# Designing a minibinder for triosephosphate isomerase

Target, triosephosphate isomerase: MKQIIVGNWKMNGLSADADALVDGLAAQLAALSPRADVVVCPPFTQLARLAPKLKQAGIKLGAQDCHKDKSGAHTGDISAPMLVDLGVEYVILGHSERRAEHHELDETVREKTVAAMAAGLTPIVCVGENDDQRSAGDSQATVGWQIEGSLPQGFRGIVAYEPIWAIGTGQAASQQDIADMAAFIRAELVRQFGDAGKTMQILYGGSVNERNVTDILPVEHVDGALVGNASLKADAFVPLVRAARAS

Starting binder: MSEAEKREEMKERLIRRARKAGISPNELYKAVVTNPTLREAKKLLDASADNPEKAEAIIDYIVRRAKQ

Predicted starting complex, target first:
Amino acid sequence: MKQIIVGNWKMNGLSADADALVDGLAAQLAALSPRADVVVCPPFTQLARLAPKLKQAGIKLGAQDCHKDKSGAHTGDISAPMLVDLGVEYVILGHSERRAEHHELDETVREKTVAAMAAGLTPIVCVGENDDQRSAGDSQATVGWQIEGSLPQGFRGIVAYEPIWAIGTGQAASQQDIADMAAFIRAELVRQFGDAGKTMQILYGGSVNERNVTDILPVEHVDGALVGNASLKADAFVPLVRAARAS
Amino acid sequence: MSEAEKREEMKERLIRRARKAGISPNELYKAVVTNPTLREAKKLLDASADNPEKAEAIIDYIVRRAKQ
Repeated sequence: MKQIIVGNWKMNGLSADADALVDGLAAQLAALSPRADVVVCPPFTQLARLAPKLKQAGIKLGAQDCHKDKSGAHTGDISAPMLVDLGVEYVILGHSERRAEHHELDETVREKTVAAMAAGLTPIVCVGENDDQRSAGDSQATVGWQIEGSLPQGFRGIVAYEPIWAIGTGQAASQQDIADMAAFIRAELVRQFGDAGKTMQILYGGSVNERNVTDILPVEHVDGALVGNASLKADAFVPLVRAARAS
Repeated sequence: MSEAEKREEMKERLIRRARKAGISPNELYKAVVTNPTLREAKKLLDASADNPEKAEAIIDYIVRRAKQ
């Protein structure tokens, strides 16, 4: 099954750097045919500027968040229809950094997911346990409640598993930990959504890089990666796309 | 307190009560999602954030049933 590699730029990408990164991606990815699906998620400030160049390179455009409302008196927020207007196809929702730093609860993520789906975006909903929850043996309950609370009825989208304790550490979870959680997430998606849950993509996010990608992507039920730091340089990101299953 | 915050508080209370009864969070989760009666009880709990007496009764019920 074809895989997908999603580059989450987070709070990076001044215009000159963003242009150089996209130029590098376009040049290096041109040699990969067939290849896995590639999505990049720049900050809001770069979406409109980068959209034409990304489209020309066959790279899909994602956003890092959206508001639950279509429009209105929400100074500073960006709605899902505003993203669609720019040619955005994907949106990251419920990323651990937003859950922690912006107090996004499961219901908040669910409401954003409803809005994203209604506008025609593909949501990438993030779930994952922290170190205390992992150490206490509560990882599956934590992720299970996040799925139950964050995914609306009729959900169609992507789930990204991000063990918070592995994010930004340079070390991914073990293959066995990834396999156990991916199988659990698959079972939960099937339980909640039936046949649709069998084919929903599950991504691994948590220090994916060139050194570990060939151990991560072959794991059953792993359909790709949500990539942070390694997405900020073409030389670090393209090897991940090369390692991903192209068909 | 928003509706989302109230629901999160109810989940945390349920988990704490279950743990005191010797039920791990993983055991509680599995019991609730695999038992239709407990799934419906959890939905009622989520809808009962503004009624503390009802919320406590539902929590007690879920914990008792999950222990069986």

All structures and binding effects described here are computed predictions, not experimental measurements.

## Around target Asp106 and Asp138

Problem: What follows from swapping binder Glu8 to Asp, Asn26 to Arg and Lys42 to His?

Solution: The variant badly underperforms the start in silico. It cannot be placed reliably, so its contacts are unknown. Asn26 originally hydrogen-bonds to the backbone of target Gly137 and Ala141, where a long arginine may not fit.

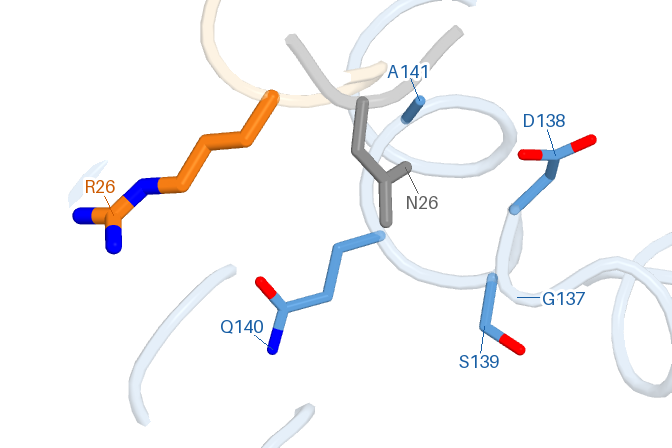
Binder Asn26 to Arg near target Gly137 and Ala141, with the old side chain gray, the new one orange and target residues blue. Throughout, dashed lines are the polar contacts of just the one model drawn; some don't hold up in repeat predictions, and the text doesn't count them.

Problem: How does the binder fare with Glu8 to Gln, Arg19 to Lys and Pro25 to Ala?

Solution: It greatly outperforms the start in silico and becomes the running best. Gln8 removes a negative charge beside target Asp106, and binder Arg39 no longer sits near target Arg191. Lys19 retains the salt bridge to target Asp138, and Ala25 the packing against it. Reduced repulsion is a plausible reason, though no swap is isolated.

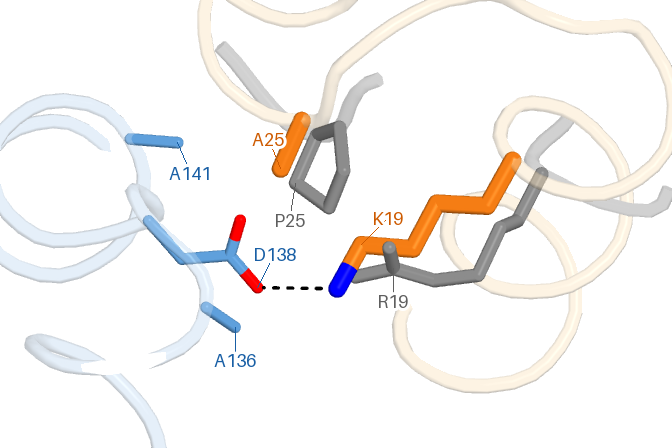
Pro25 to Ala and Arg19 to Lys near target Asp138.

Problem: What do Gln8 to His, Glu12 to Gln and Lys43 to Ala do?

Solution: In silico, they roughly match the running best and are not kept. His8 gains packing on target Leu105, without evident benefit. Positions 12 and 43 lack stable target contacts before and after.

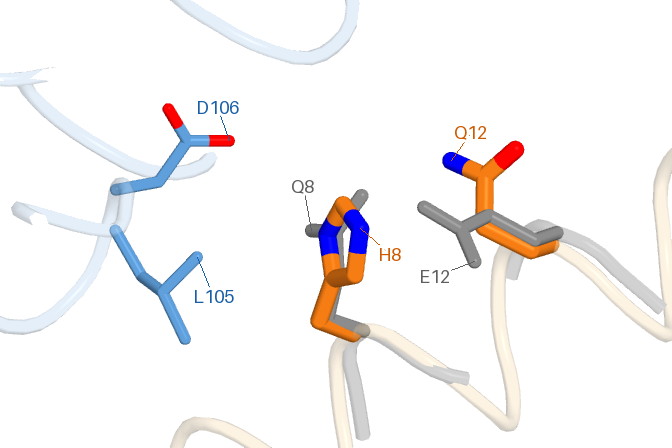
Gln8 to His and Glu12 to Gln with target Leu105 and Asp106.

Problem: What about Glu5 to Gln, Ala25 to Glu and Lys42 to Asn?

Solution: This step underperforms heavily in silico. Gln5 still rests on target Leu105, but Glu25 brings a negative charge against target Asp138, probably repelling it. The shorter Asn42 only grazes target Trp145, and binder Lys11 loses the salt bridge it has with target Asp106 in the running best.

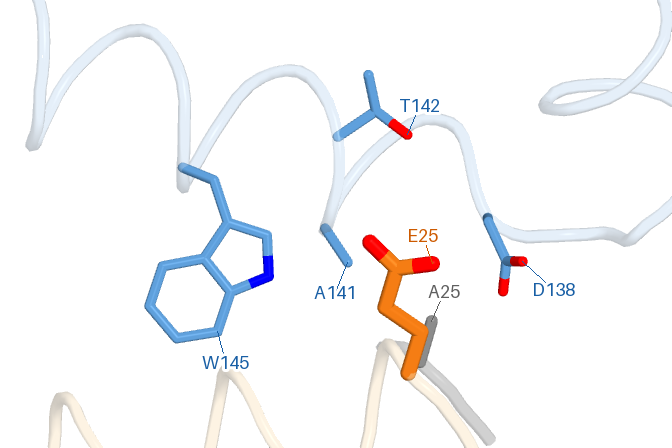
Ala25 to Glu near target Asp138 and Ala141.

Problem: What happens with Ala25 to Ile and Asn26 to Trp?

Solution: The pair underperforms by a wide margin in silico. Ile25 reaches target Trp145 and Trp26 reaches target Phe184, but Asn26's hydrogen bonds disappear. So do Lys19's salt bridge and binder Tyr29's bond to the backbone of target Gly144. The added bulk seems to disrupt polar contacts worth more than the new packing.

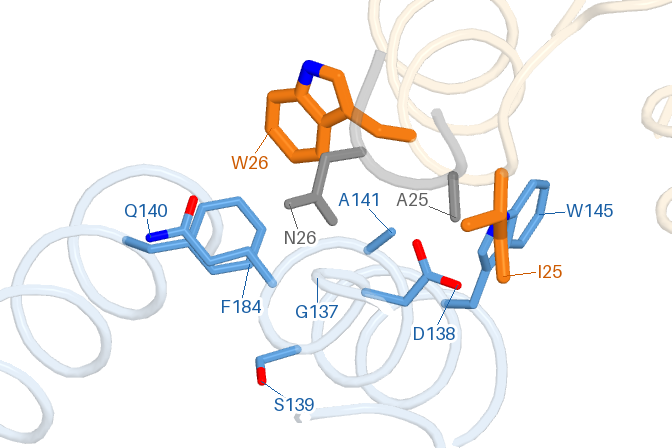
Asn26 to Trp and Ala25 to Ile with target Ala141, Trp145 and Phe184.

## Around target Trp145 and Arg191

Problem: What is the effect of Lys11 to Leu and Asn51 to Asp?

Solution: The design outperforms the running best in silico, and both swaps carry forward. Leu11 gives up the salt bridge to target Asp106 but still lies against target Trp145, whose aromatic ring may favor a nonpolar neighbor. Loop position 51 has no lasting target contact, although it could contribute indirectly.

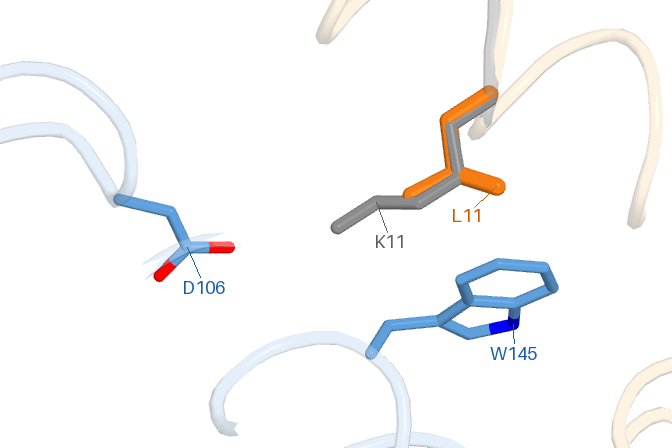
Lys11 to Leu near target Asp106 and Trp145.

Problem: How do Glu5 to Ser and Val33 to Asn compare?

Solution: They underperform sharply in silico. Ser5 loses most of the contact with target Leu105. Where Val33 packs against target Glu148 and Arg191, Asn33 hydrogen-bonds to both. Those bonds may not repay the cost of stripping water from a polar amide.

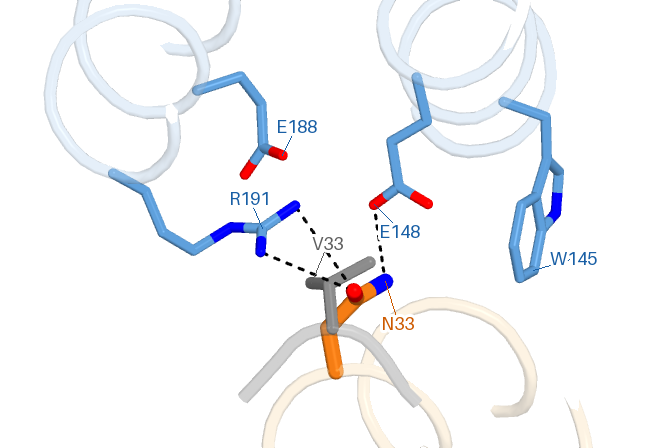
Val33 to Asn near target Glu148 and Arg191.

Problem: What comes of Lys19 to His and Val33 to Trp?

Solution: In silico, the variant greatly underperforms. His19 replaces the salt bridge to target Asp138 with a hydrogen bond. Trp33 adds contact with target Trp145 but loses valine's backbone hydrogen bond to target Arg191. Weaker charge pairing, crowding or both could be responsible.

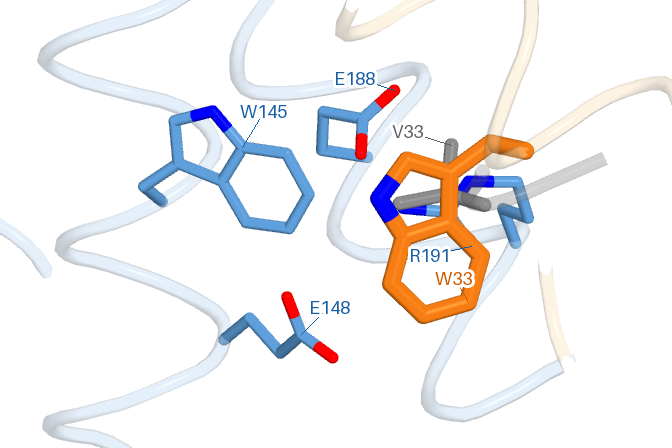
Val33 to Trp near target Trp145, Glu148 and Arg191.

## The binder's periphery and the Asp138–Trp145 stretch of the target

Problem: What do Ala18 to Gly and Asp50 to Ser bring?

Solution: Together they outperform the running best in silico and are kept. Neither position 18, in the first helix, nor position 50, in a loop, steadily touches the target before or after. The contacts do not explain the gain.

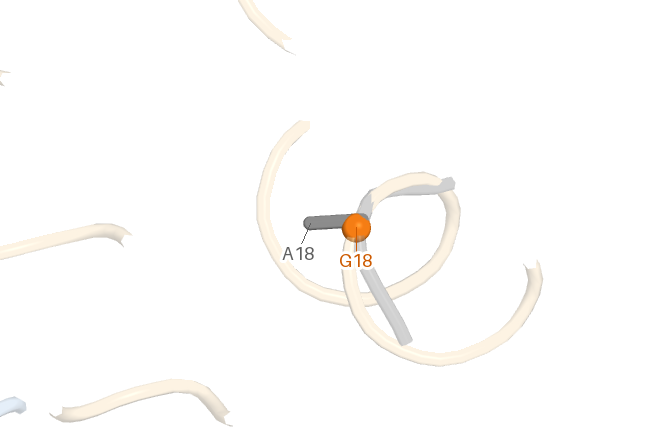
Ala18 to Gly, with no target residue close enough to draw.

Problem: How does the design respond to Lys19 to Phe and Ala25 to Ser?

Solution: It underperforms severely in silico. Phe19 cannot form the salt bridge to target Asp138 and finds no other partner. Ser25 hydrogen-bonds to that aspartate in place of alanine's packing, which apparently does not compensate.

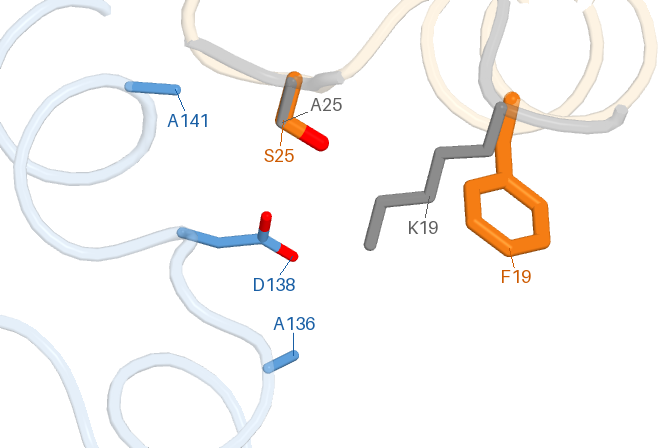
Ala25 to Ser and Lys19 to Phe near target Asp138.

Problem: What follows from Leu11 to Thr and Ala25 to Trp?

Solution: This step strongly underperforms in silico. No dependable binding arrangement emerges. Judging from the old contacts, tryptophan may be too large for alanine's place against target Asp138, while threonine offers target Trp145 less nonpolar surface.

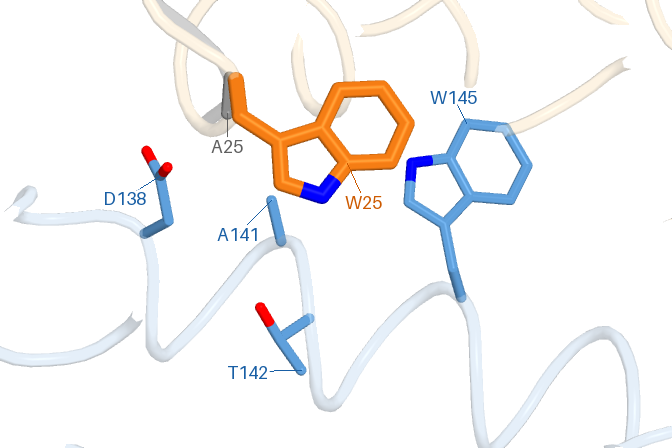
Ala25 to Trp near target Asp138, Ala141 and Trp145.

Problem: What about Leu11 to Arg and Ile15 to Thr?

Solution: The result is about level in silico, so the running best stands. Arg11 keeps the packing on target Trp145 and restores a salt bridge to target Asp106. Its long hydrocarbon stem may substitute for leucine. Position 15 only brushes the target's Trp145 in either form.

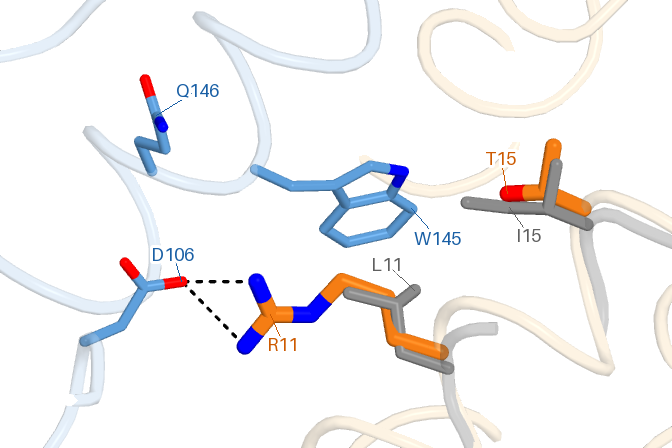
Leu11 to Arg and Ile15 to Thr with target Asp106 and Trp145.

Problem: What happens when Lys19 to Phe accompanies Lys42 to Arg?

Solution: The combination underperforms in silico. Arg42 stays on target Trp145 and adds a salt bridge to target Glu148, while Phe19 again forfeits the bridge to target Asp138. Both Phe19 variants fall behind, suggesting that the positive charge there matters.

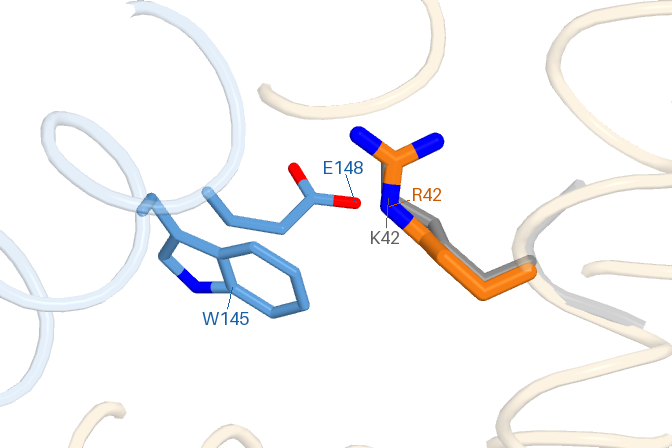
Lys42 to Arg near target Trp145 and Glu148.

Problem: How do Glu5 to Ala and Ala25 to Leu fare?

Solution: They underperform by a large margin in silico. Ala5 scarcely reaches target Leu105, while Leu25 extends its packing from target Asp138 to Ala141. Lost contact at position 5 or excess bulk at 25 could explain the drop.

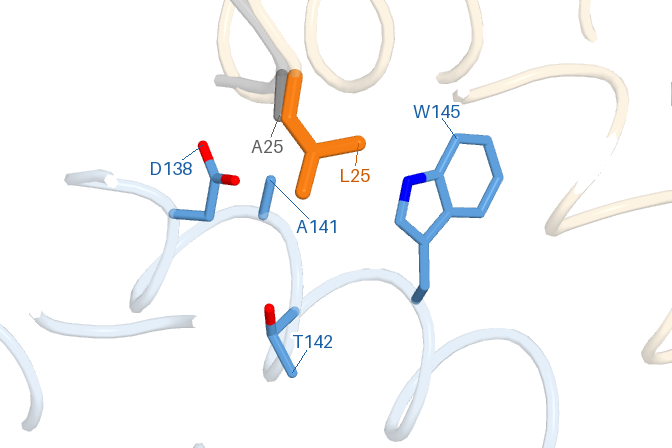
Ala25 to Leu near target Asp138 and Ala141.

Problem: What is the effect of Glu5 to Leu and Lys42 to Tyr?

Solution: In silico, this design underperforms heavily. Though hydrophobic, Leu5 makes less contact with target Leu105 than glutamate does. Tyr42 lies against target Trp145, as lysine does. The visible loss is at position 5, but either swap may be costly.

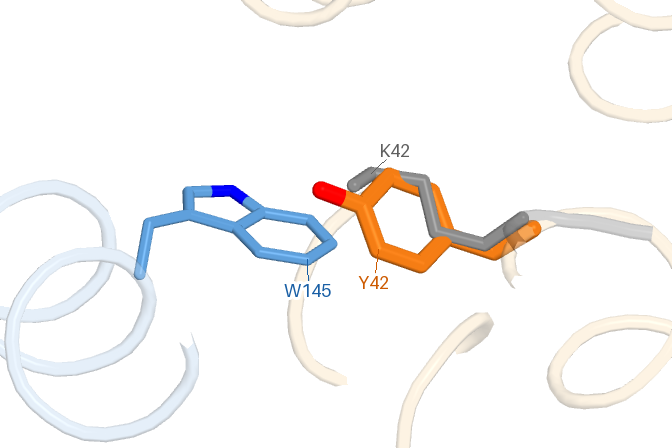
Lys42 to Tyr beside target Trp145.

## Along the binder's first and second helices

Problem: What do Arg17 to Lys and Ala31 to Lys change?

Solution: Performance is essentially unchanged in silico, and neither swap is kept. Both positions lack persistent target contacts before and after, which fits a neutral result.

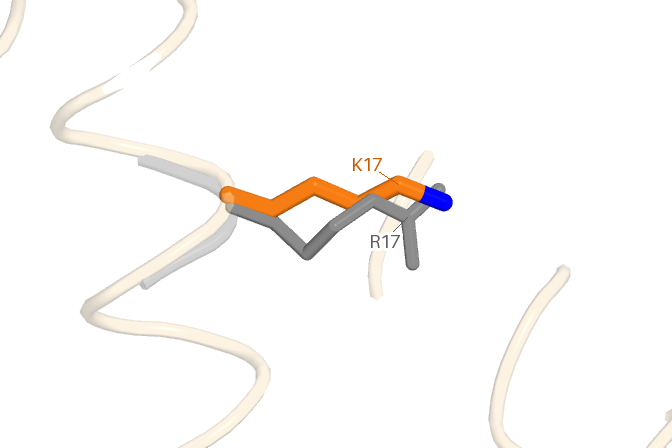
Arg17 to Lys, with no target residue near enough to show.

Problem: What comes of Ala4 to Gly, Leu11 to Ile and Tyr29 to Ile?

Solution: The variant badly underperforms in silico. Its position on the target is uncertain. In the running best, Ala4 touches target Glu107, Leu11 touches target Trp145, and Tyr29 nestles among target Ala141, Trp145 and Phe184 while hydrogen-bonding to target Glu188 and the Gly144 backbone. Losing tyrosine's ring and hydroxyl is a likely cause, but the three swaps cannot be separated.

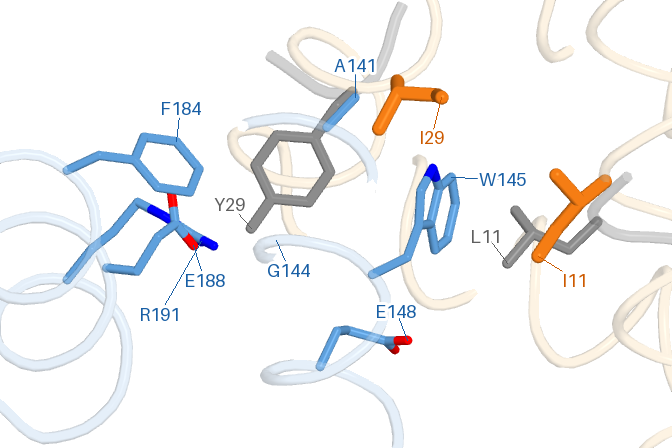
Tyr29 to Ile and Leu11 to Ile with target Trp145, Phe184 and Glu188.

Problem: How does the binder fare with Arg7 to Gln and Leu11 to Phe?

Solution: It greatly underperforms in silico. Neutral Gln7 loses both the salt bridge and the packing with target Glu107, and binder Ala4 also loses touch with that residue. Phe11 still meets target Trp145, so the lost charge pair seems the likelier cause.

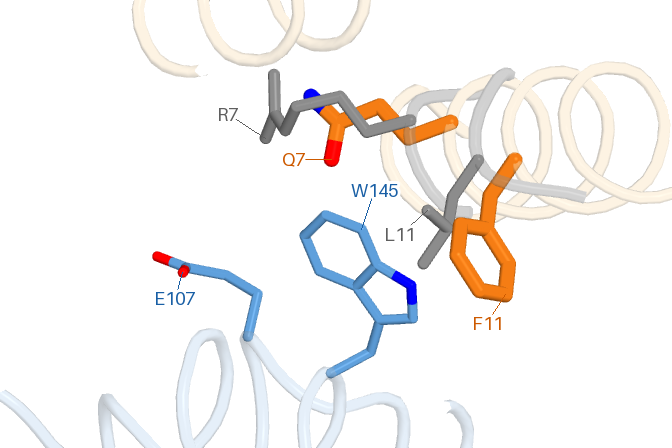
Leu11 to Phe and Arg7 to Gln with target Glu107 and Trp145.

## What the target wants

The overall best design comes from the ninth step and far outperforms the start in silico. It carries Glu8 to Gln, Lys11 to Leu, Ala18 to Gly, Arg19 to Lys, Pro25 to Ala, Asp50 to Ser and Asn51 to Asp, and its interface is confidently predicted.

Final binder: MSEAEKRQEMLERLIRRGKKAGISANELYKAVVTNPTLREAKKLLDASASDPEKAEAIIDYIVRRAKQ

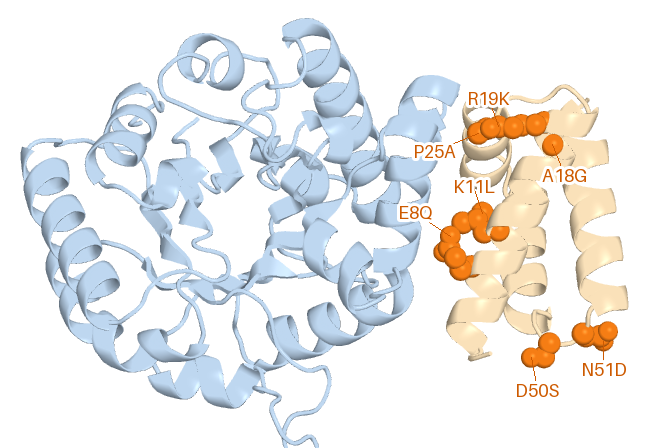
The final complex, with the target pale blue, the binder pale orange and side chains that differ from the start as orange spheres.

The predictions favor covering target Trp145 with hydrocarbon from binder Leu11, Val32 and the stem of Lys42, with arginine apparently tolerated at 11. Alongside, they favor tyrosine at 29 for packing and hydrogen bonds, asparagine at 26 for bonds to the target backbone, and compact valine at 33. They also favor positive Arg7 and Lys19 opposite target Glu107 and Asp138, Glu5 against target Leu105, a neutral residue at 8 and small alanine at 25.

Because swaps always come in groups, these preferences are inferences. They point to avoiding acidic side chains beside target Asp106 and Asp138, bulk at binder positions 25, 26 and 33, and extra packing that costs the polar contacts of positions 7, 19, 26 or 29.